EngB from Bacillota is annotated as a probable GTP-binding protein. The site in question combined the face of a helix near its C terminus, the neighboring strands, an acidic loop and the end of another helix with the loop that follows it. The binder was a nanobody, numbered here sequentially along its chain, as is the target. All structures and binding effects below were computed, and none was measured in an experiment.

Target sequence: MNIVSARLIKSVASMEQCPAGGRPEIALAGRSNVGKSSLLNCLVNRRGLARTSSTPGRTQTINFYLINDRFYLVDLPGYGYARVPERVRVRWGPLIEGYLSRRPELKGVVQIVDLRHPPTEQDVQLYGWLQYHRIPVVVAATKADKLSKNQAIKQLSVVRRTLELQEEDTVIPFSAQTRQGRDELWKLIGQWVEIL

Starting nanobody: QVQLQESGGGLVQAGGSLRLTCALSERTSSRYIVGWFRQPPGKEREFVASLFWKGEYTHYTDSVKGRFTISRDNAENTLYLQMNSLKTEDTAVYYCAASRNPVSFRRSWVDYWGQGTQVTVSS

In the starting model, the binder's CDR2 lay against the target helix that runs through Glu184 and Trp192. Its CDR3 reached the target loops around Arg134 and Asp169, and its framework residues Phe47 and Thr61 met Glu167. This design was the first parent, and a mutant replaced the parent only by outranking it.

The first mutant combined R31T, N101V and F105P, and it ranked worse. Arg31 in CDR1 had rested against target Ile195, while in CDR3 Asn101 had no stable contact and Phe105 only grazed target Glu168. Proline may have constrained the loop, but the mutant could not be placed reliably, leaving the cause open.

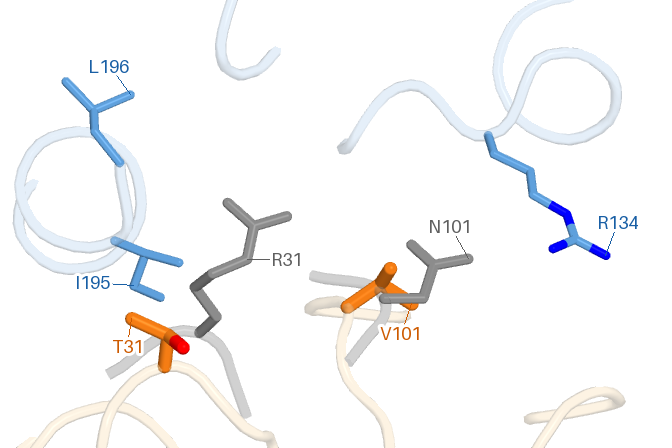
R31T and N101V laid onto the parent's pose near target Arg134, Ile195 and Leu196, with old side chains gray, new ones orange and target residues blue. The close-ups each come from a single predicted structure, whose polar contacts are dashed; the text goes by what most predictions agree on, which may be fewer bonds.

With F52T, F105Y, R106Y and R107K, the modelled interaction got weaker. Phe52 in CDR2 had covered target Leu188, Gln191, Trp192 and Ile195, and Arg106 in CDR3 had formed a salt bridge with target Asp169. Threonine offers less nonpolar surface and tyrosine has no positive charge, so either could have contributed to the uncertain binding mode.

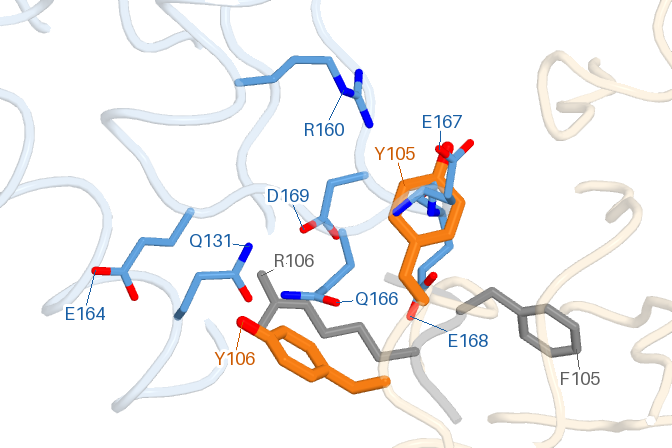
R106Y and F105Y overlaid on the parent's pose, with target Gln166, Glu168 and Asp169.

F52Y, S99G, N101T and V103A were together predicted to be harmful, and gave no dependable complex. The binder's Ser99 and Asn101 had made no lasting contact, but its Val103 had leaned on target Arg134 and Pro136. Alanine trimmed that side chain, while tyrosine added a hydroxyl to a ring in largely nonpolar surroundings.

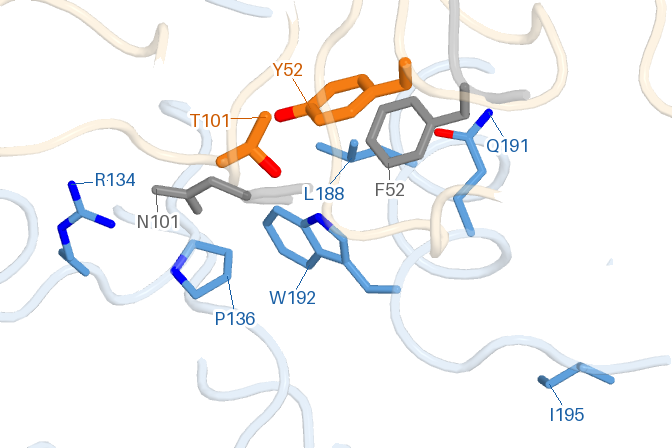
F52Y and N101T, with target Pro136, Leu188, Gln191 and Trp192.

The set F52S, N101Q, V103I and F105Y ranked below the parent. Its CDR3 changes were fairly conservative, whereas serine removed the ring that had lain on the target helix. That made F52S a reasonable suspect, though the model was too uncertain to confirm it.

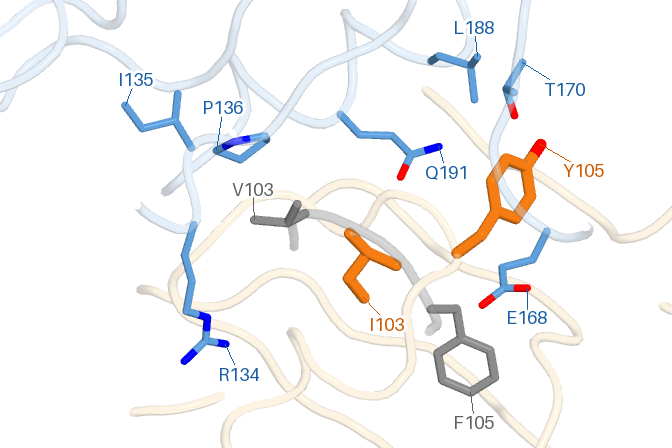
F105Y and V103I, with target Arg134, Pro136 and Glu168.

Y57R alone weakened the modelled interaction. Tyr57 in CDR2 had hydrogen-bonded to target Thr170 and Glu184 and lain against Lys187 and Leu188. Arginine might seem a good partner for Glu184, but no convincing arrangement emerged. Probably a flexible, charged chain beside Lys187 was a poor substitute for a rigid ring with a hydroxyl at its tip.

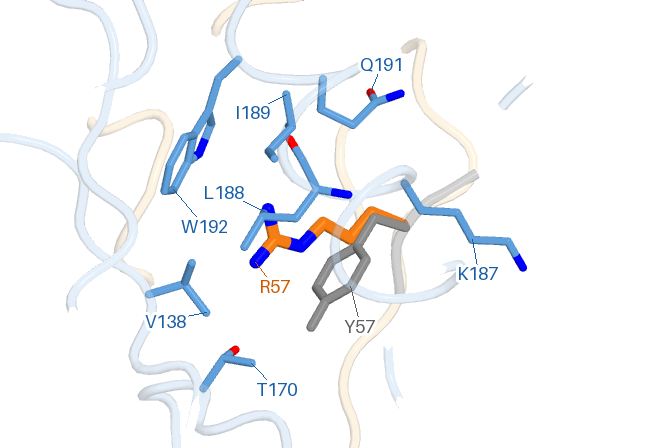
Y57R superimposed on the parent's pose, with target Thr170, Lys187 and Leu188.

A mutant carrying K54N, Y57F and R106K ranked worse and had no well-defined position on the target. Lys54 in CDR2 had only brushed target Gln191, and lysine at binder position 106 kept the positive charge. Phenylalanine at 57 kept the ring but could not make the hydrogen bonds, a possible explanation that this combination did not isolate.

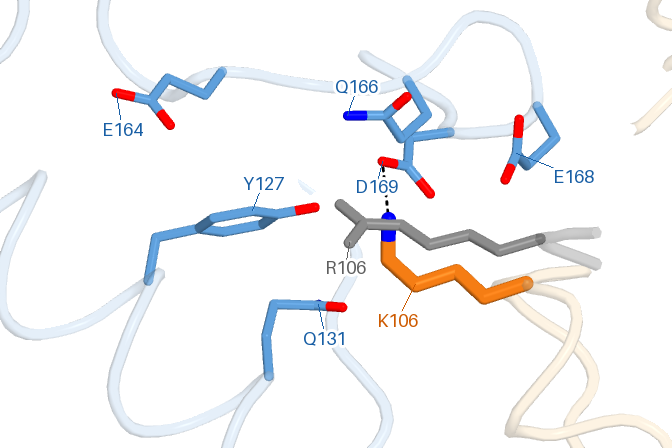
R106K, with target Gln131, Glu168 and Asp169.

Combining K54T, H59R, V103N and R106H was predicted to be harmful. The binder's His59 had hydrogen-bonded to the backbone of target Glu167 and touched Glu168. Besides replacing it, the mutant put a polar group by target Pro136 and a mostly neutral histidine where the salt bridge had been. Without a trustworthy complex, these effects could not be separated.

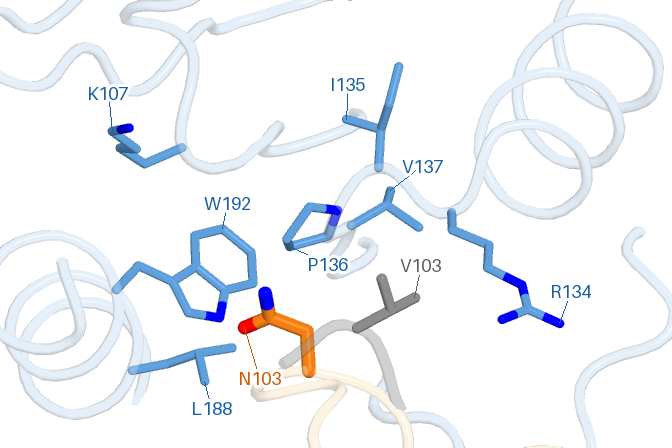
V103N laid onto the parent's pose, with target Arg134, Ile135 and Pro136.

F52L, made by itself, ranked worse. Leucine is also hydrophobic, yet the nanobody no longer settled into a clear position. This suggested that the patch around target Leu188 and Trp192 suited the broad, flat face of phenylalanine, and that hydrophobicity alone was not enough.

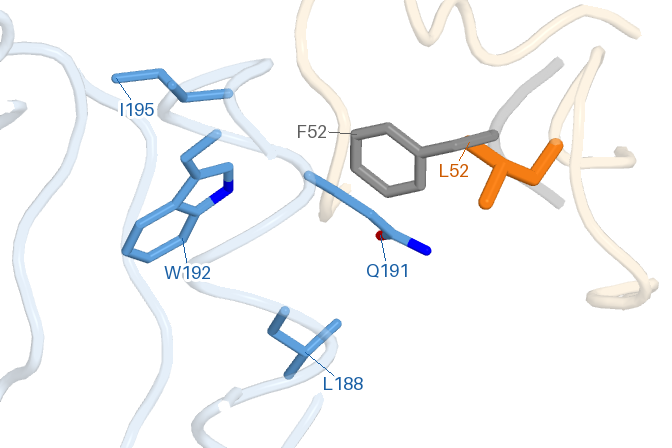
F52L, with target Leu188, Gln191, Trp192 and Ile195.

R31N strengthened the modelled interaction and became the parent. The binder's arginine had touched target Ile195, whereas asparagine made no persistent contact, so the contacts did not explain the gain. They did show that the long side chain was dispensable.

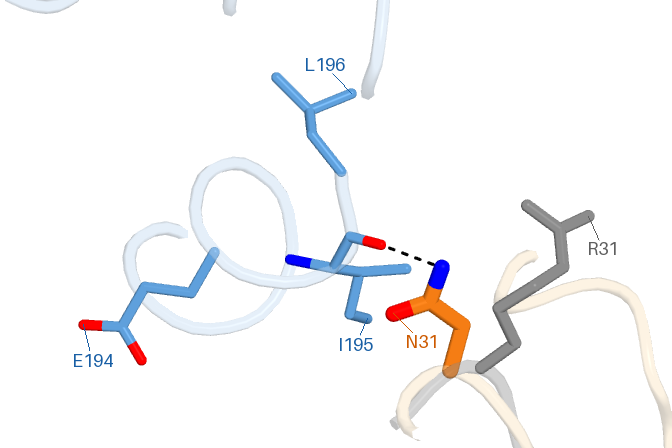
R31N, with target Glu194, Ile195 and Leu196.

G55R ranked far worse than this new parent, with no reliable placement. Gly55 in CDR2 had sat just within reach of target Gln191. Glycine takes little room and allows backbone angles that other residues resist, so arginine may have crowded the helix or distorted the CDR2 turn.

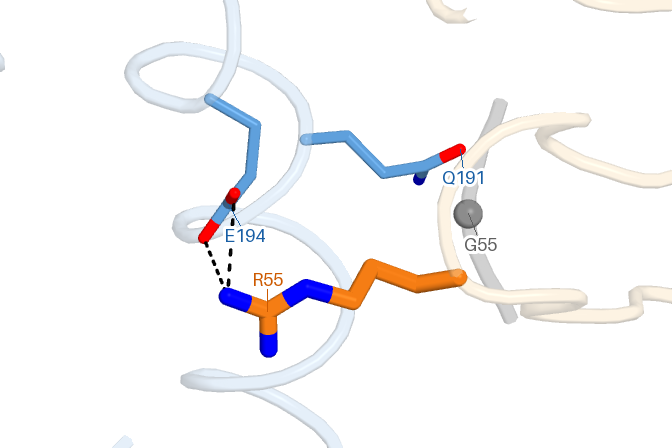
G55R, with target Gln191 and Glu194.

E56S was predicted to be harmless, ranking about level with the parent, and was not kept. Both glutamate and serine at this CDR2 position only skimmed target Lys187 and Gln191. The negative charge apparently contributed little, despite the nearby lysine.

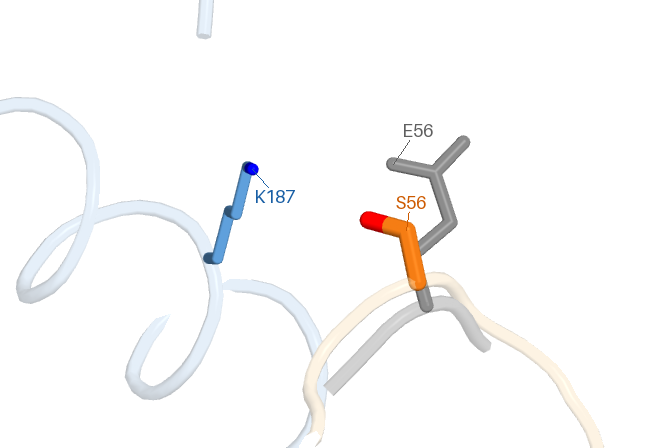
E56S, with target Lys187.

The modelled interaction became much weaker with N31L, V103I, R107N and W109D. Trp109 in CDR3 had lain against target Gln131 and Arg134, while the binder's Arg107 had been marginally in contact with Glu168. Trading a large ring for aspartate and removing a positive charge near the acidic loop both looked costly, but the complex was too poorly defined to tell.

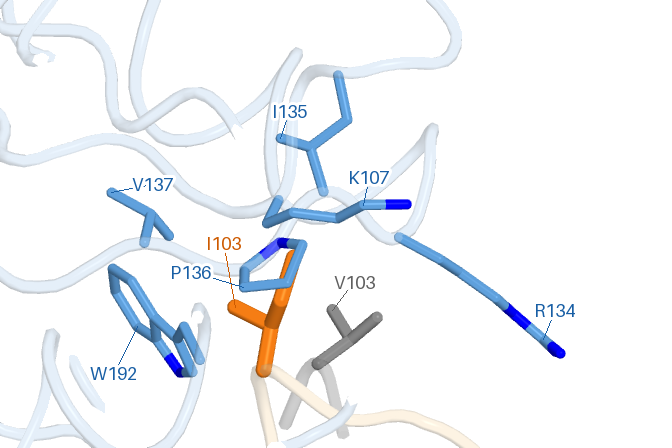
V103I overlaid on the parent's pose, with target Arg134, Pro136 and Trp192.

F52L, Y57D, R106T and S108I together ranked far worse and left the binding mode unresolved. The mutant repeated the unfavorable leucine at binder position 52, replaced Tyr57 with an acid beside target Glu184, and gave up the charge paired with target Asp169. The binder's Ser108 had been only in glancing contact with target Arg134.

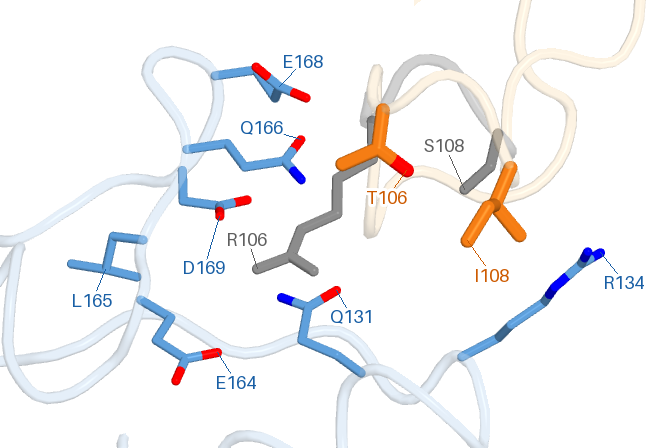
R106T and S108I superimposed on the parent's pose, with target Gln131, Arg134 and Asp169.

The CDR3 changes S104F, R106K and S108P were predicted to be very harmful as a group. In this parent, Ser104 lightly touched target Gln131 and Asp169. Lysine preserved the charge at 106, so a bulky ring at 104 or a backbone-restricting proline at 108 seemed likelier causes, although no credible complex was available to check.

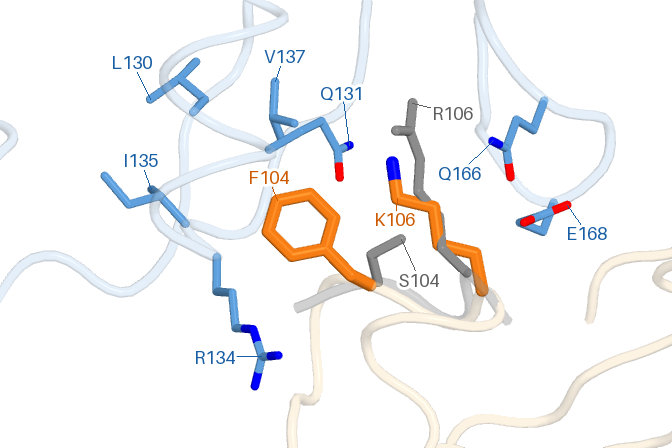
R106K and S104F laid onto the parent's pose, with target Gln131, Arg134 and Glu168.

G55S, H59F, V103I and R106S greatly weakened the modelled interaction. The binder lost its CDR2 glycine, the histidine that bonded to the backbone of target Glu167, and the salt bridge to target Asp169. Its placement was again doubtful, and no single change could be blamed.

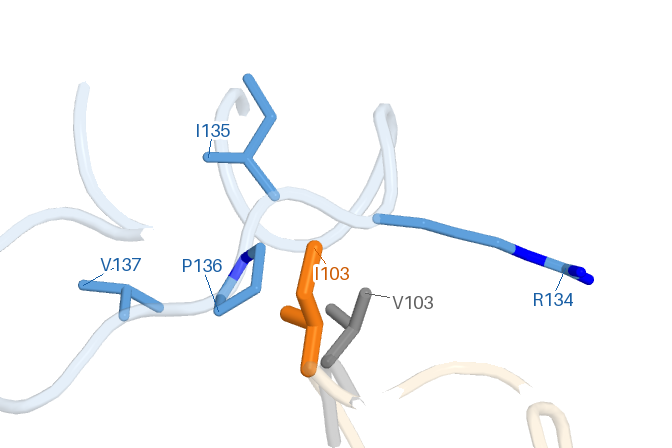
V103I overlaid on the parent's pose, with target Arg134, Ile135, Pro136 and Val137.

The mutant with E56S, P102G and V103F ranked better and took over as parent. Where the binder's Val103 had touched target Arg134 and Pro136, phenylalanine lay against Pro136 and Trp192. Gly102 gave up the proline's faint contacts with that same pair, and the binder's Trp109 lost contact with target Gln131. Since E56S had been neutral alone, the gain probably came from CDR3, where a more flexible backbone may have let the larger ring reach nonpolar surface.

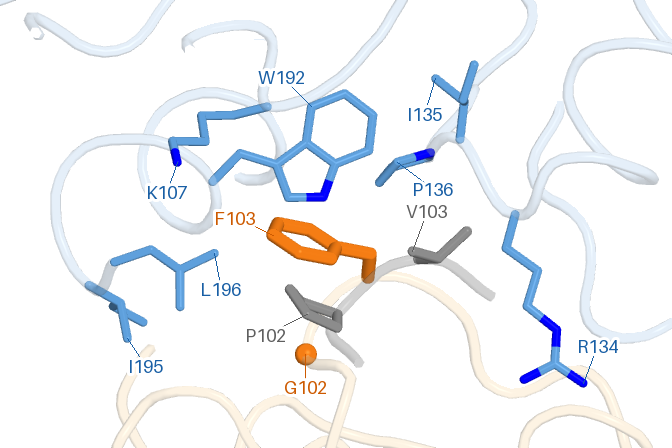
V103F and P102G, with target Arg134, Pro136 and Trp192.

With K54S, S104A, F105L and R106K, the modelled interaction got much stronger, and all were carried forward. Ser54 hydrogen-bonded to target Gln191, which lysine had merely brushed. The binder's Lys106 kept the salt bridge to target Asp169 and hydrogen-bonded to Gln131, while Ala104 and Leu105 made only light contact with the acidic loop. Its Phe103, though unchanged, now also reached target Gly108, Val137 and Val138, suggesting that CDR3 had seated more deeply. R106K had appeared in lower-ranked mutants too, so the credit belonged to the combination.

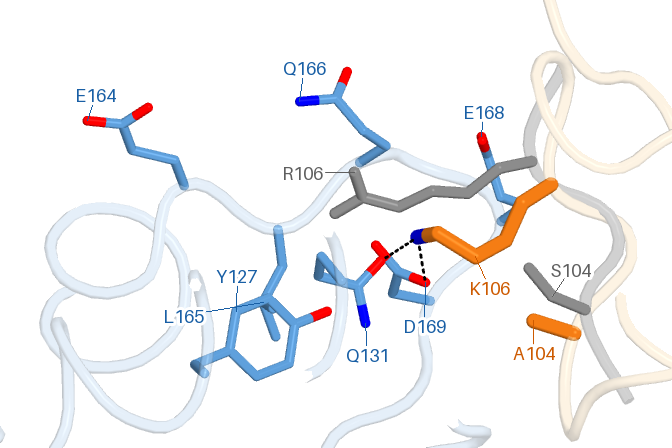
R106K and S104A, with target Gln131, Glu168 and Asp169.

S30Y, G102V, F103L and W109Y ranked far worse. In the parent, Phe103 occupied a pocket lined by target Gly108, Pro136, Val137, Val138, Ile189 and Trp192, and Trp109 covered target Gln131 and Arg134 through Pro136. The mutant shrank both side chains, stiffened position 102 and added bulk at Ser30, which had grazed target Gln191. Lost packing was a plausible cause, but the complex could not be modelled with any assurance.

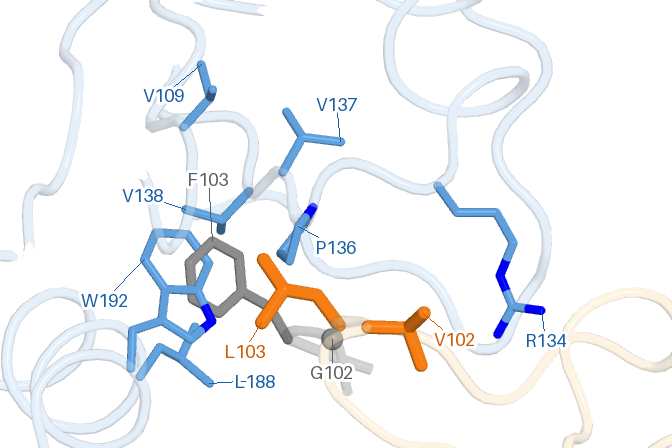
F103L and G102V, with target Pro136, Val137, Val138 and Trp192.

The best design overall therefore carried R31N, K54S, E56S, P102G, V103F, S104A, F105L and R106K. It ranked far better than the start, with a moderately confident predicted interface. In this model the binder's Asn31 and Ile33 touched target Trp192, Ser56 hydrogen-bonded to the backbone of target Lys187, and the backbones of Arg107 and Ser108 bonded to target Glu168 and Arg134, respectively.

Final nanobody: QVQLQESGGGLVQAGGSLRLTCALSERTSSNYIVGWFRQPPGKEREFVASLFWSGSYTHYTDSVKGRFTISRDNAENTLYLQMNSLKTEDTAVYYCAASRNGFALKRSWVDYWGQGTQVTVSS

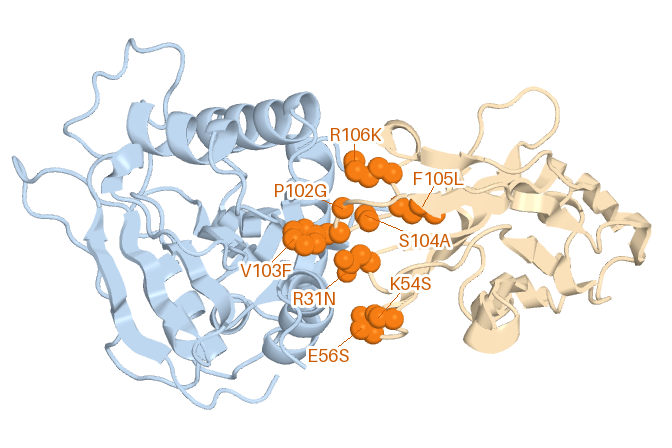
The whole final complex, with the target pale blue, the binder pale orange and side chains that differ from the start shown as orange spheres.

For this target, the predictions favor an interface carried by aromatic side chains on the binder: phenylalanine at 52 against Leu188 and Gln191, tyrosine at 57 lying on Leu188 and bonding to Glu184, phenylalanine at 103 in the pocket between Pro136 and Trp192, and tryptophan at 109 across Gln131 and Arg134. Around them, they favor a positive charge at binder position 106 facing Asp169, hydrogen-bonding residues at 59 and 61 for Glu167, and small residues at 54, 55, 102 and 104. Single changes argue against leucine at 52 and arginine at 55 or 57, and for asparagine over arginine at 31. The cautions against shrinking the CDR3 rings, neutralizing position 106 or adding prolines to that loop are less certain, because those changes were only tried alongside others.